# Fitting a helical minibinder to a YhcH/YjgK/YiaL family protein

The site on this YhcH/YjgK/YiaL family protein mixes exposed hydrophobic side chains with arginines, glutamates and glutamines, mostly on loops and strands. A binder must cover the greasy patches while offering partners to the polar groups it takes away from water. All structures and binding effects described here are computed, not measured.

Target sequence: MYLGHLHHHNLPLPAAIETALDYLRSTDFSKMEIGRYPIDGEQMFALVQTPITQTWESGKPEFHARYIDIQYLLEGEELIGYAIANDTLTKTHDQLAERDIAFVAPISDESRLYLKPGMFAIFYPGELHKPCRAVNEPMRIKKVVIKIAKNQLNSLTAT

Starting binder, 74 residues: QSLEYYLKKYDELLSFLRKNEKKLSKKDKLLLEAYEEDYKQMKKNKAFFDDFKDQYEQHLEALAEMVKDFIKAN

The binder meets the site mainly through its second and third helices. Each variant is made from the running best, initially the starting design, and compared with it. Target residues are always identified as such; all others belong to the binder.

## 1. Ala34Val/Ala62Pro

With Ala34Val/Ala62Pro, the binder is predicted to end up binding far worse. Val34 still rests against target Ile52 but loses the backbone hydrogen bond to target Arg140, and Tyr35 loses its hydrogen bond to target Gln54. Pro62 keeps alanine's contact with that glutamine, but proline lacks a backbone NH and may distort helix 3.

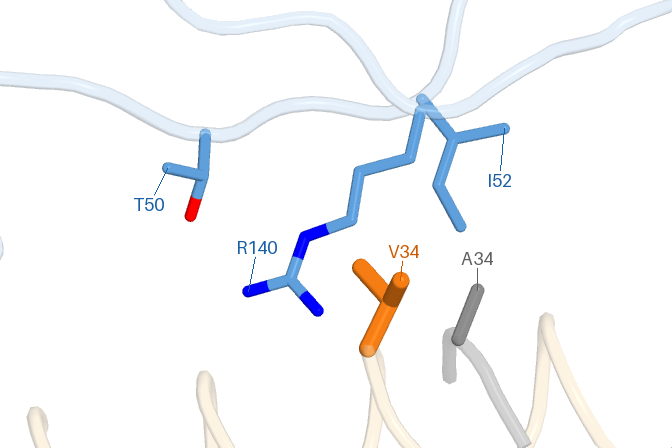
Ala34Val is shown with the old side chain in gray, the new one in orange, and target Thr50, Ile52 and Arg140 in blue. Here and below, any dashes link polar atoms that lie close in one sampled model; the description keeps to bonds found in a majority of the models.

## 2. Leu31Val/Phe48Gln/His59Phe

For Leu31Val/Phe48Gln/His59Phe, binding is expected to decrease sharply relative to the running best. Beforehand, Leu31 touches target Pro138, Phe48 covers target Gly35 and Arg36, and His59 hydrogen-bonds to the backbone of target Ile52. The variant cannot be placed reliably, so its contacts are unknown, although a phenylalanine side chain cannot reproduce histidine's bond.

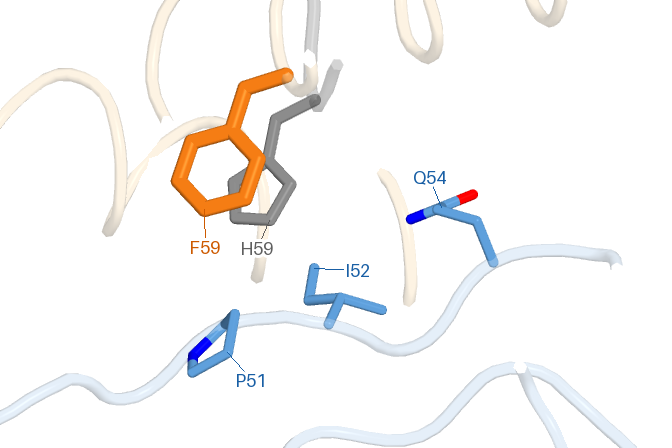
His59Phe is shown beside target Pro51, Ile52 and Gln54.

## 3. Asp50Leu/Ala62Lys

The modelled complex with the Asp50Leu/Ala62Lys variant holds far less tightly than the running best. In the original helix 3, Asp50 only grazes target Arg99, while Ala62 sits against target Gln54. A long, charged lysine may fit poorly there, but no dependable binding arrangement emerges to confirm this.

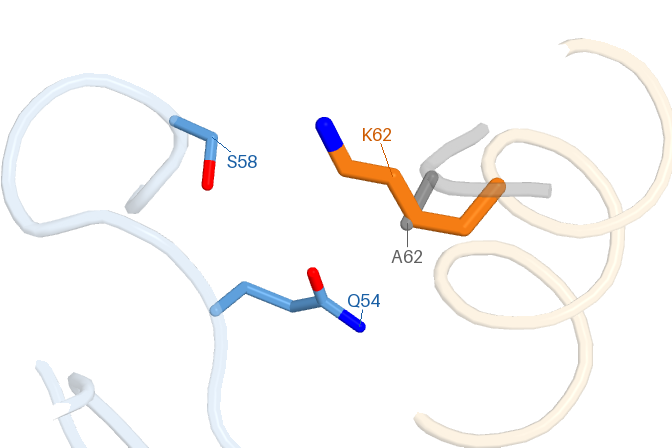
Ala62Lys appears with target Gln54 and Ser58.

## 4. Glu37Arg/Phe48Trp/Gln55Asp

As for Glu37Arg/Phe48Trp/Gln55Asp, predicted binding ends up much worse. The variant's position on the target is uncertain, leaving only the old contacts as clues. Glu37 lies against target Arg140, which could repel an arginine. Tryptophan adds bulk over target Gly35, and aspartate brings a charge to where Gln55 meets target Pro51.

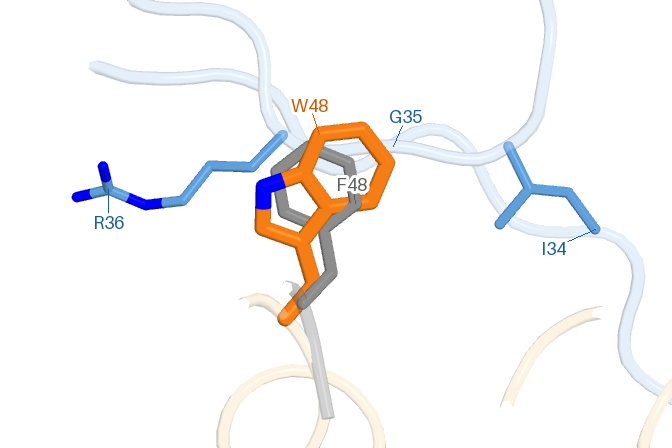
Phe48Trp is drawn with target Ile34, Gly35 and Arg36.

## 5. Tyr35Gln/Asp51Ile

Once Tyr35Gln/Asp51Ile is introduced, binding is expected to decrease. Gln35 still touches target Ile52 but lacks tyrosine's hydrogen bond to target Gln54. Ile51 stays against target Arg36, giving up aspartate's salt bridge to it and the contact with target Leu47. Mere contact seems a poor substitute for these polar pairings.

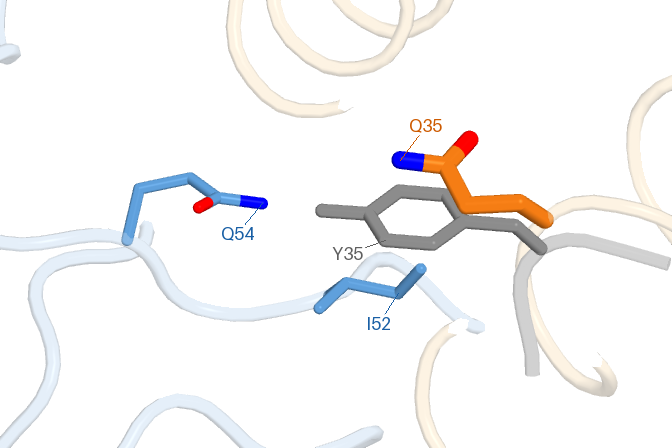
Tyr35Gln is shown beside target Ile52 and Gln54.

## 6. Asn45Lys/Asp50Glu

The Asn45Lys/Asp50Glu variant is predicted to bind more tightly than the running best. In the loop between helices 2 and 3, Asn45 only brushes target Ile34. Lys45 lays its longer chain against target Glu33 and Ile34 and forms a salt bridge with the glutamate. Glu50, like Asp50, hardly reaches target Arg99, so lysine is the likelier contributor, though it is not tested alone. Both mutations are carried forward.

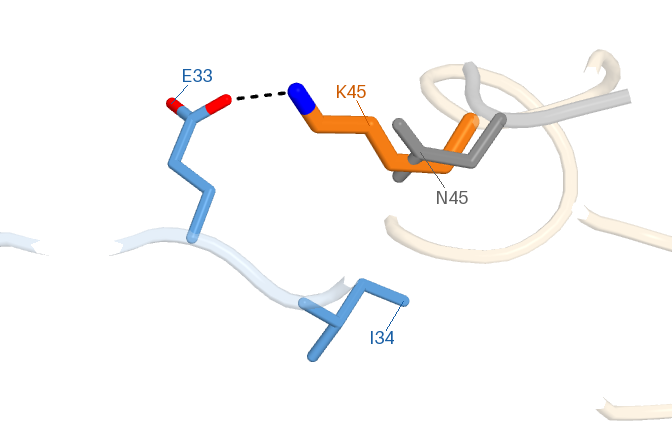
Asn45Lys appears with target Glu33 and Ile34.

## 7. Asp38Thr/Phe48Leu

With Asp38Thr/Phe48Leu, the binder ends up with better computed binding. Asp38 makes only glancing contact from helix 2, whereas Thr38 hydrogen-bonds to target Arg140, and nearby Gln41 gains a hydrogen bond to target Thr50. Leu48 covers target Ile34 and Gly35 instead of target Gly35 and Arg36, plausibly a better match for an aliphatic side chain. Asp51 and Phe52 give up some packing, but both mutations join the running best.

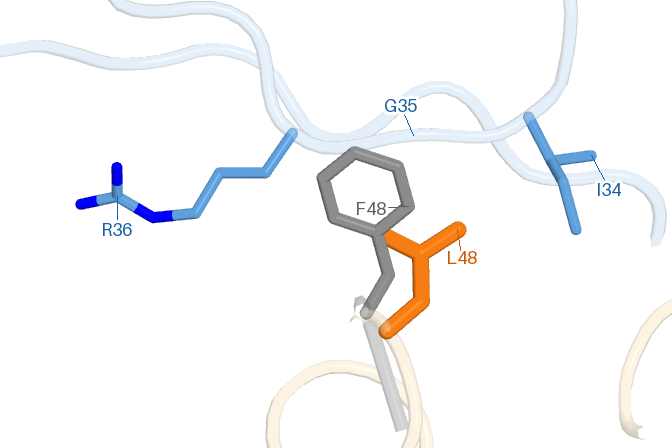
Phe48Leu is drawn with target Ile34, Gly35 and Arg36.

## 8. Gln55Ile/His59Phe/Ala62Asp

Binding of the Gln55Ile/His59Phe/Ala62Asp variant is expected to fall steeply. Position 55 shifts its contact from target Pro51 to target Gln49. Phe59 finds no lasting partner, losing histidine's hold on target Pro51 and Ile52, while Asp62 remains against target Gln54. Lys27, Leu31 and Glu37 also lose packing, suggesting that the disturbance spreads to helix 2.

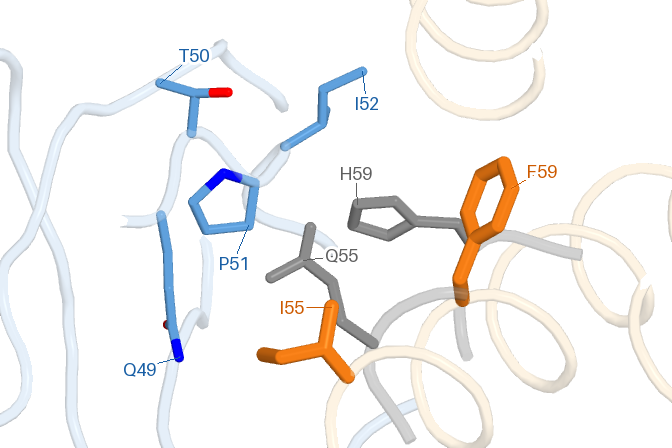
Gln55Ile and His59Phe are shown with target Gln49, Thr50, Pro51 and Ile52.

## 9. Tyr35Ser/Glu61Asn

The modelled complex with Tyr35Ser/Glu61Asn is less tight than the running best. Serine scarcely reaches target Ile52, which the tyrosine ring covers, and neutral Asn61 loses the salt bridge to target Lys60. His59 also loses its hydrogen bond to the target backbone, so Tyr35 may help to seat it.

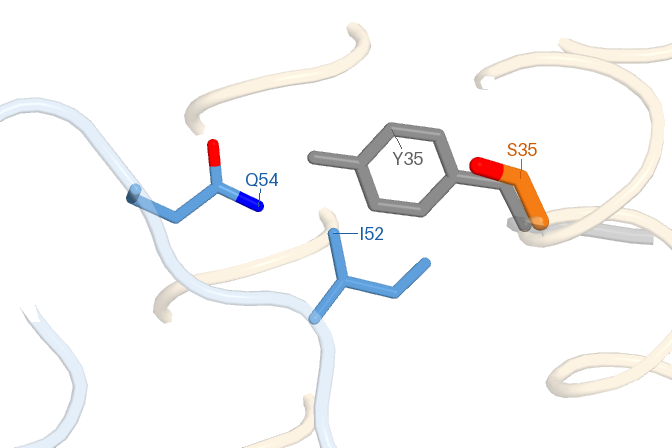
Tyr35Ser appears beside target Ile52 and Gln54.

## 10. Leu31Val/Tyr35Leu/Leu48His

As for Leu31Val/Tyr35Leu/Leu48His, the binder is predicted to fare far worse. The shorter Val31 largely withdraws from target Pro138, although Leu35 keeps contact with target Ile52. His48 leaves target Ile34 for target Arg36, and Thr38 loses its hydrogen bond to target Arg140. Several modest losses may be adding up.

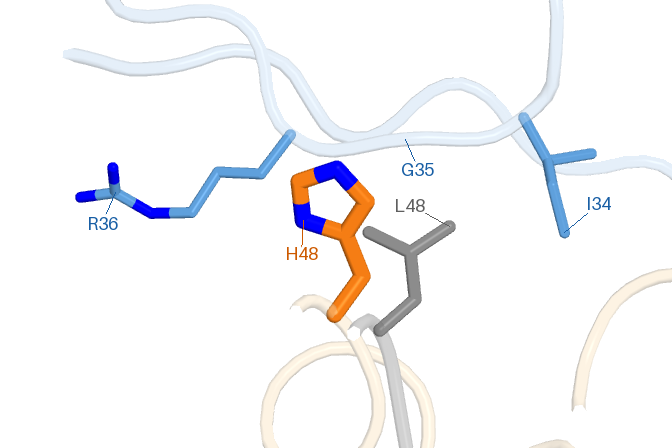
Leu48His is drawn with target Ile34, Gly35 and Arg36.

## 11. Lys45Gln/Ala62Val

With Lys45Gln/Ala62Val, binding is expected to decrease greatly. Gln45 trades the salt bridge with target Glu33 for a hydrogen bond to the backbone of target Ile34. Val62 still meets target Gln54, but Lys27, Leu31 and Glu37 lose packing. Valine is bulkier and less suited to a helix than alanine, which may alter how the binder sits.

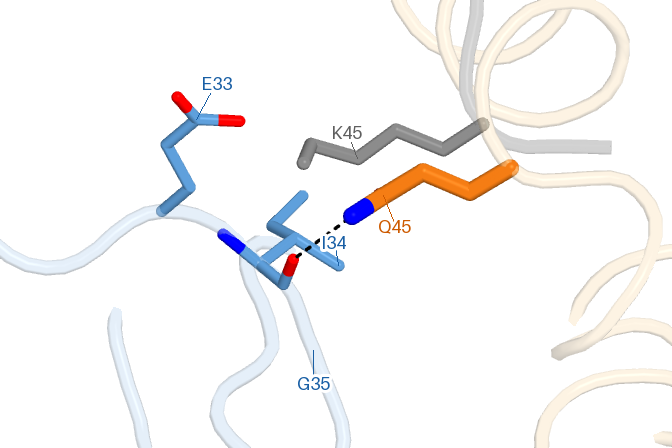
Lys45Gln is shown with target Glu33, Ile34 and Gly35.

## 12. Lys27Glu/Phe52Asp

The Lys27Glu/Phe52Asp variant is computed to bind far less tightly than the running best. Reversing the charge at position 27 turns a salt bridge with target Glu137 into a close approach of like charges. Asp52 hydrogen-bonds to target Gln49 but no longer covers target Ile34 as phenylalanine does. Both repulsion and lost hydrophobic burial are plausible costs.

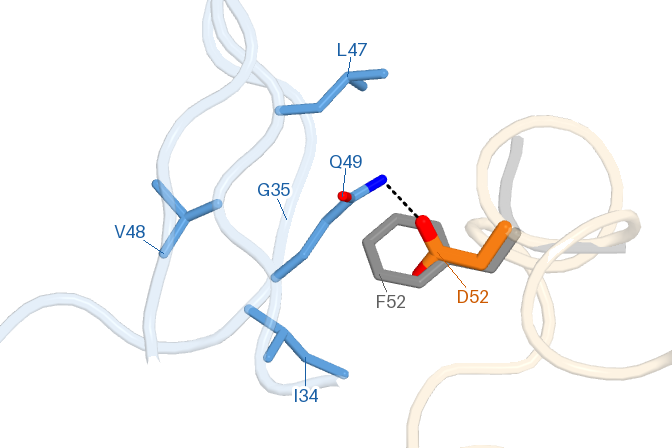
Phe52Asp appears among target Ile34, Gly35, Leu47, Val48 and Gln49.

## 13. Asp54Leu/Gln58Arg

Given Asp54Leu/Gln58Arg, the binder ends up with worse predicted binding. Leu54 keeps the contact with target Phe103 but forfeits the salt bridge to target Arg99, which now lies close to the like-charged Lys53. Arg58 engages more than glutamine does, with a salt bridge to target Glu62 and a backbone hydrogen bond to target Gln54, yet these apparently do not compensate.

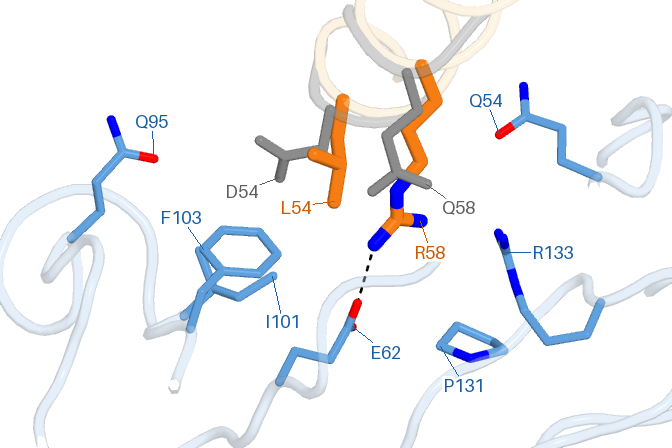
Gln58Arg and Asp54Leu are shown with target residues including Gln54, Glu62, Phe103 and Arg133.

## 14. Ala34Leu/Ala47Glu/Gln58Glu

Once Ala34Leu/Ala47Glu/Gln58Glu is introduced, binding is expected to increase. Where Gln58 only skims target Arg133, Glu58 forms a salt bridge with it and leans on target Gln54. Leu34 offers target Ile52 a larger hydrophobic side chain while keeping the backbone hydrogen bond to target Arg140. Position 47 has no stable target contact before or after.

Elsewhere, Gln55 gains a hydrogen bond to target Gln49, while losses include the salt bridge from Lys44 to target Glu33. The contributions cannot be separated, and all three mutations are carried forward.

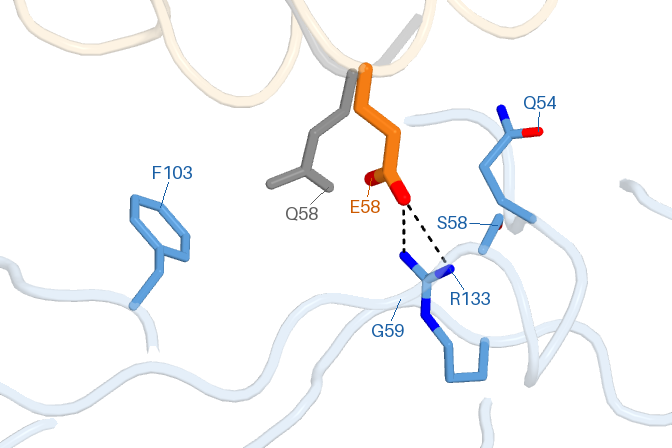
Gln58Glu is drawn with target residues including Gln54, Phe103 and Arg133.

## 15. Gln41Phe/Gln55Asn

The modelled complex with Gln41Phe/Gln55Asn is much weaker than the running best. Phe41 still touches target Ile34 but cannot hydrogen-bond to target Thr50. Asn55, one methylene shorter than glutamine, loses both the bond to target Gln49 and the contact with target Pro51. Thr38 and Lys45 lose contacts too. Both polarity and reach seem to matter here.

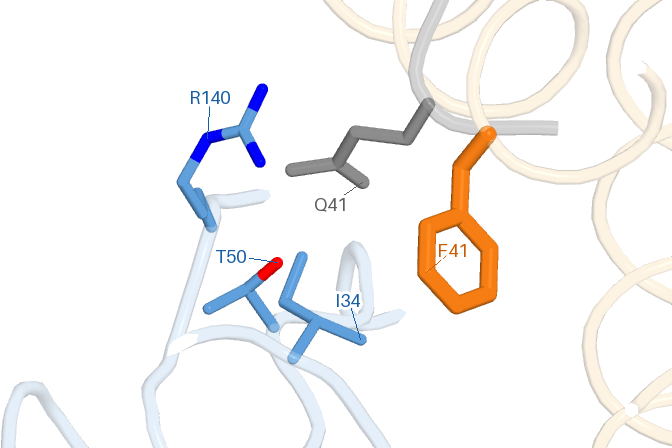
Gln41Phe appears with target Ile34, Thr50 and Arg140.

## 16. Lys27Arg/Tyr35Ser/His59Met

As for Lys27Arg/Tyr35Ser/His59Met, computed binding ends up far worse. Arg27 preserves the salt bridge to target Glu137, so suspicion falls on the other mutations. Ser35 nearly loses touch with target Ile52, while Met59 rests on it without histidine's hydrogen bond to its backbone or contact with target Pro51.

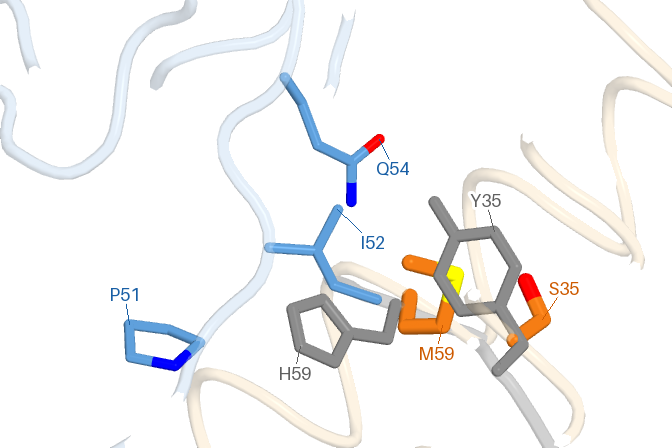
His59Met and Tyr35Ser are shown with target Pro51, Ile52 and Gln54.

## 17. Leu48Asp/Glu50Leu/Tyr56Arg

For Leu48Asp/Glu50Leu/Tyr56Arg, binding is expected to decrease relative to the running best. Asp48 abandons target Ile34 and Gly35, a surface that probably offers little to a carboxylate. Leu50 comes into fuller contact with target Arg99, but Arg56 loses tyrosine's faint touch on target Ile34, and the salt bridge from Glu61 to target Lys60 disappears.

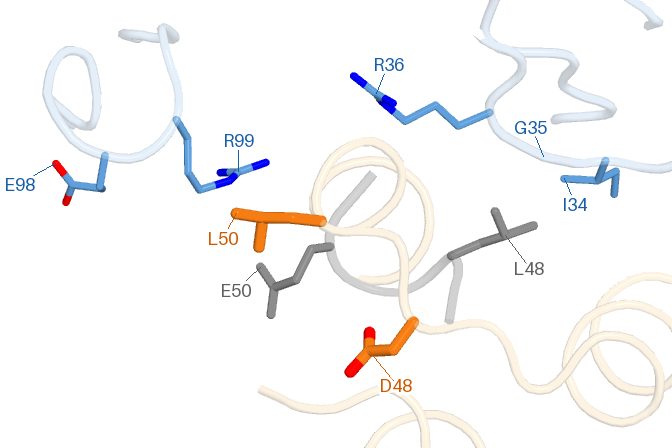
Leu48Asp and Glu50Leu are drawn with target Ile34, Gly35, Arg36, Glu98 and Arg99.

## The best design and what the target wants

Variant 14 is the overall best, with far better predicted binding than the start and a confidently modelled interface. It carries Ala34Leu/Asp38Thr/Asn45Lys/Ala47Glu/Phe48Leu/Asp50Glu/Gln58Glu.

Final sequence: QSLEYYLKKYDELLSFLRKNEKKLSKKDKLLLELYEETYKQMKKKKELFEDFKDQYEEHLEALAEMVKDFIKAN

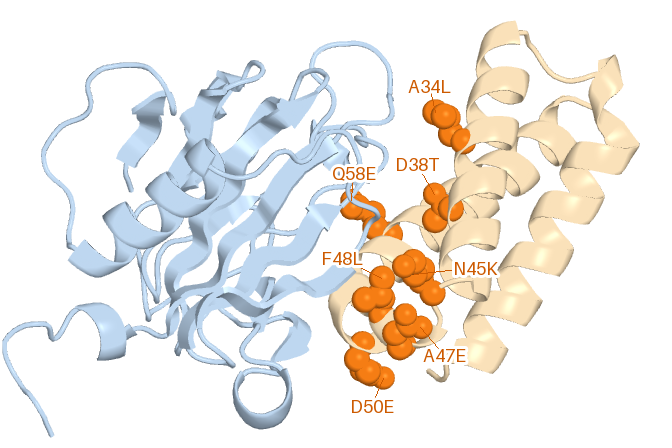
The whole final complex shows the target in pale blue and the binder in pale orange, with side chains that differ from the start as orange spheres.

Because every variant combines mutations, preferences at single positions are inferences. The predictions favor hydrophobic cover for the target's isoleucines: Leu48 and Phe52 over target Ile34, and Leu34 and Tyr35 over target Ile52. Around these, they favor hydrogen-bonding side chains of suitable length: Thr38 for target Arg140, Gln41 for target Thr50, Gln55 for target Gln49, and His59 for the backbone of target Ile52.

They also favor complementary charges. Lys27 and Lys45 meet target Glu137 and Glu33, respectively, while Glu37, Asp51, Asp54, Glu58 and Glu61 meet target Arg140, Arg36, Arg99, Arg133 and Lys60.

The changes to avoid, according to these predictions, are reversing or removing those charges, putting polar residues at positions 48 or 52, and replacing Tyr35, Gln55 or His59, even when some packing survives. Position 62 appears best left as a small, helix-friendly alanine, since every variant that changes it is predicted to bind far worse.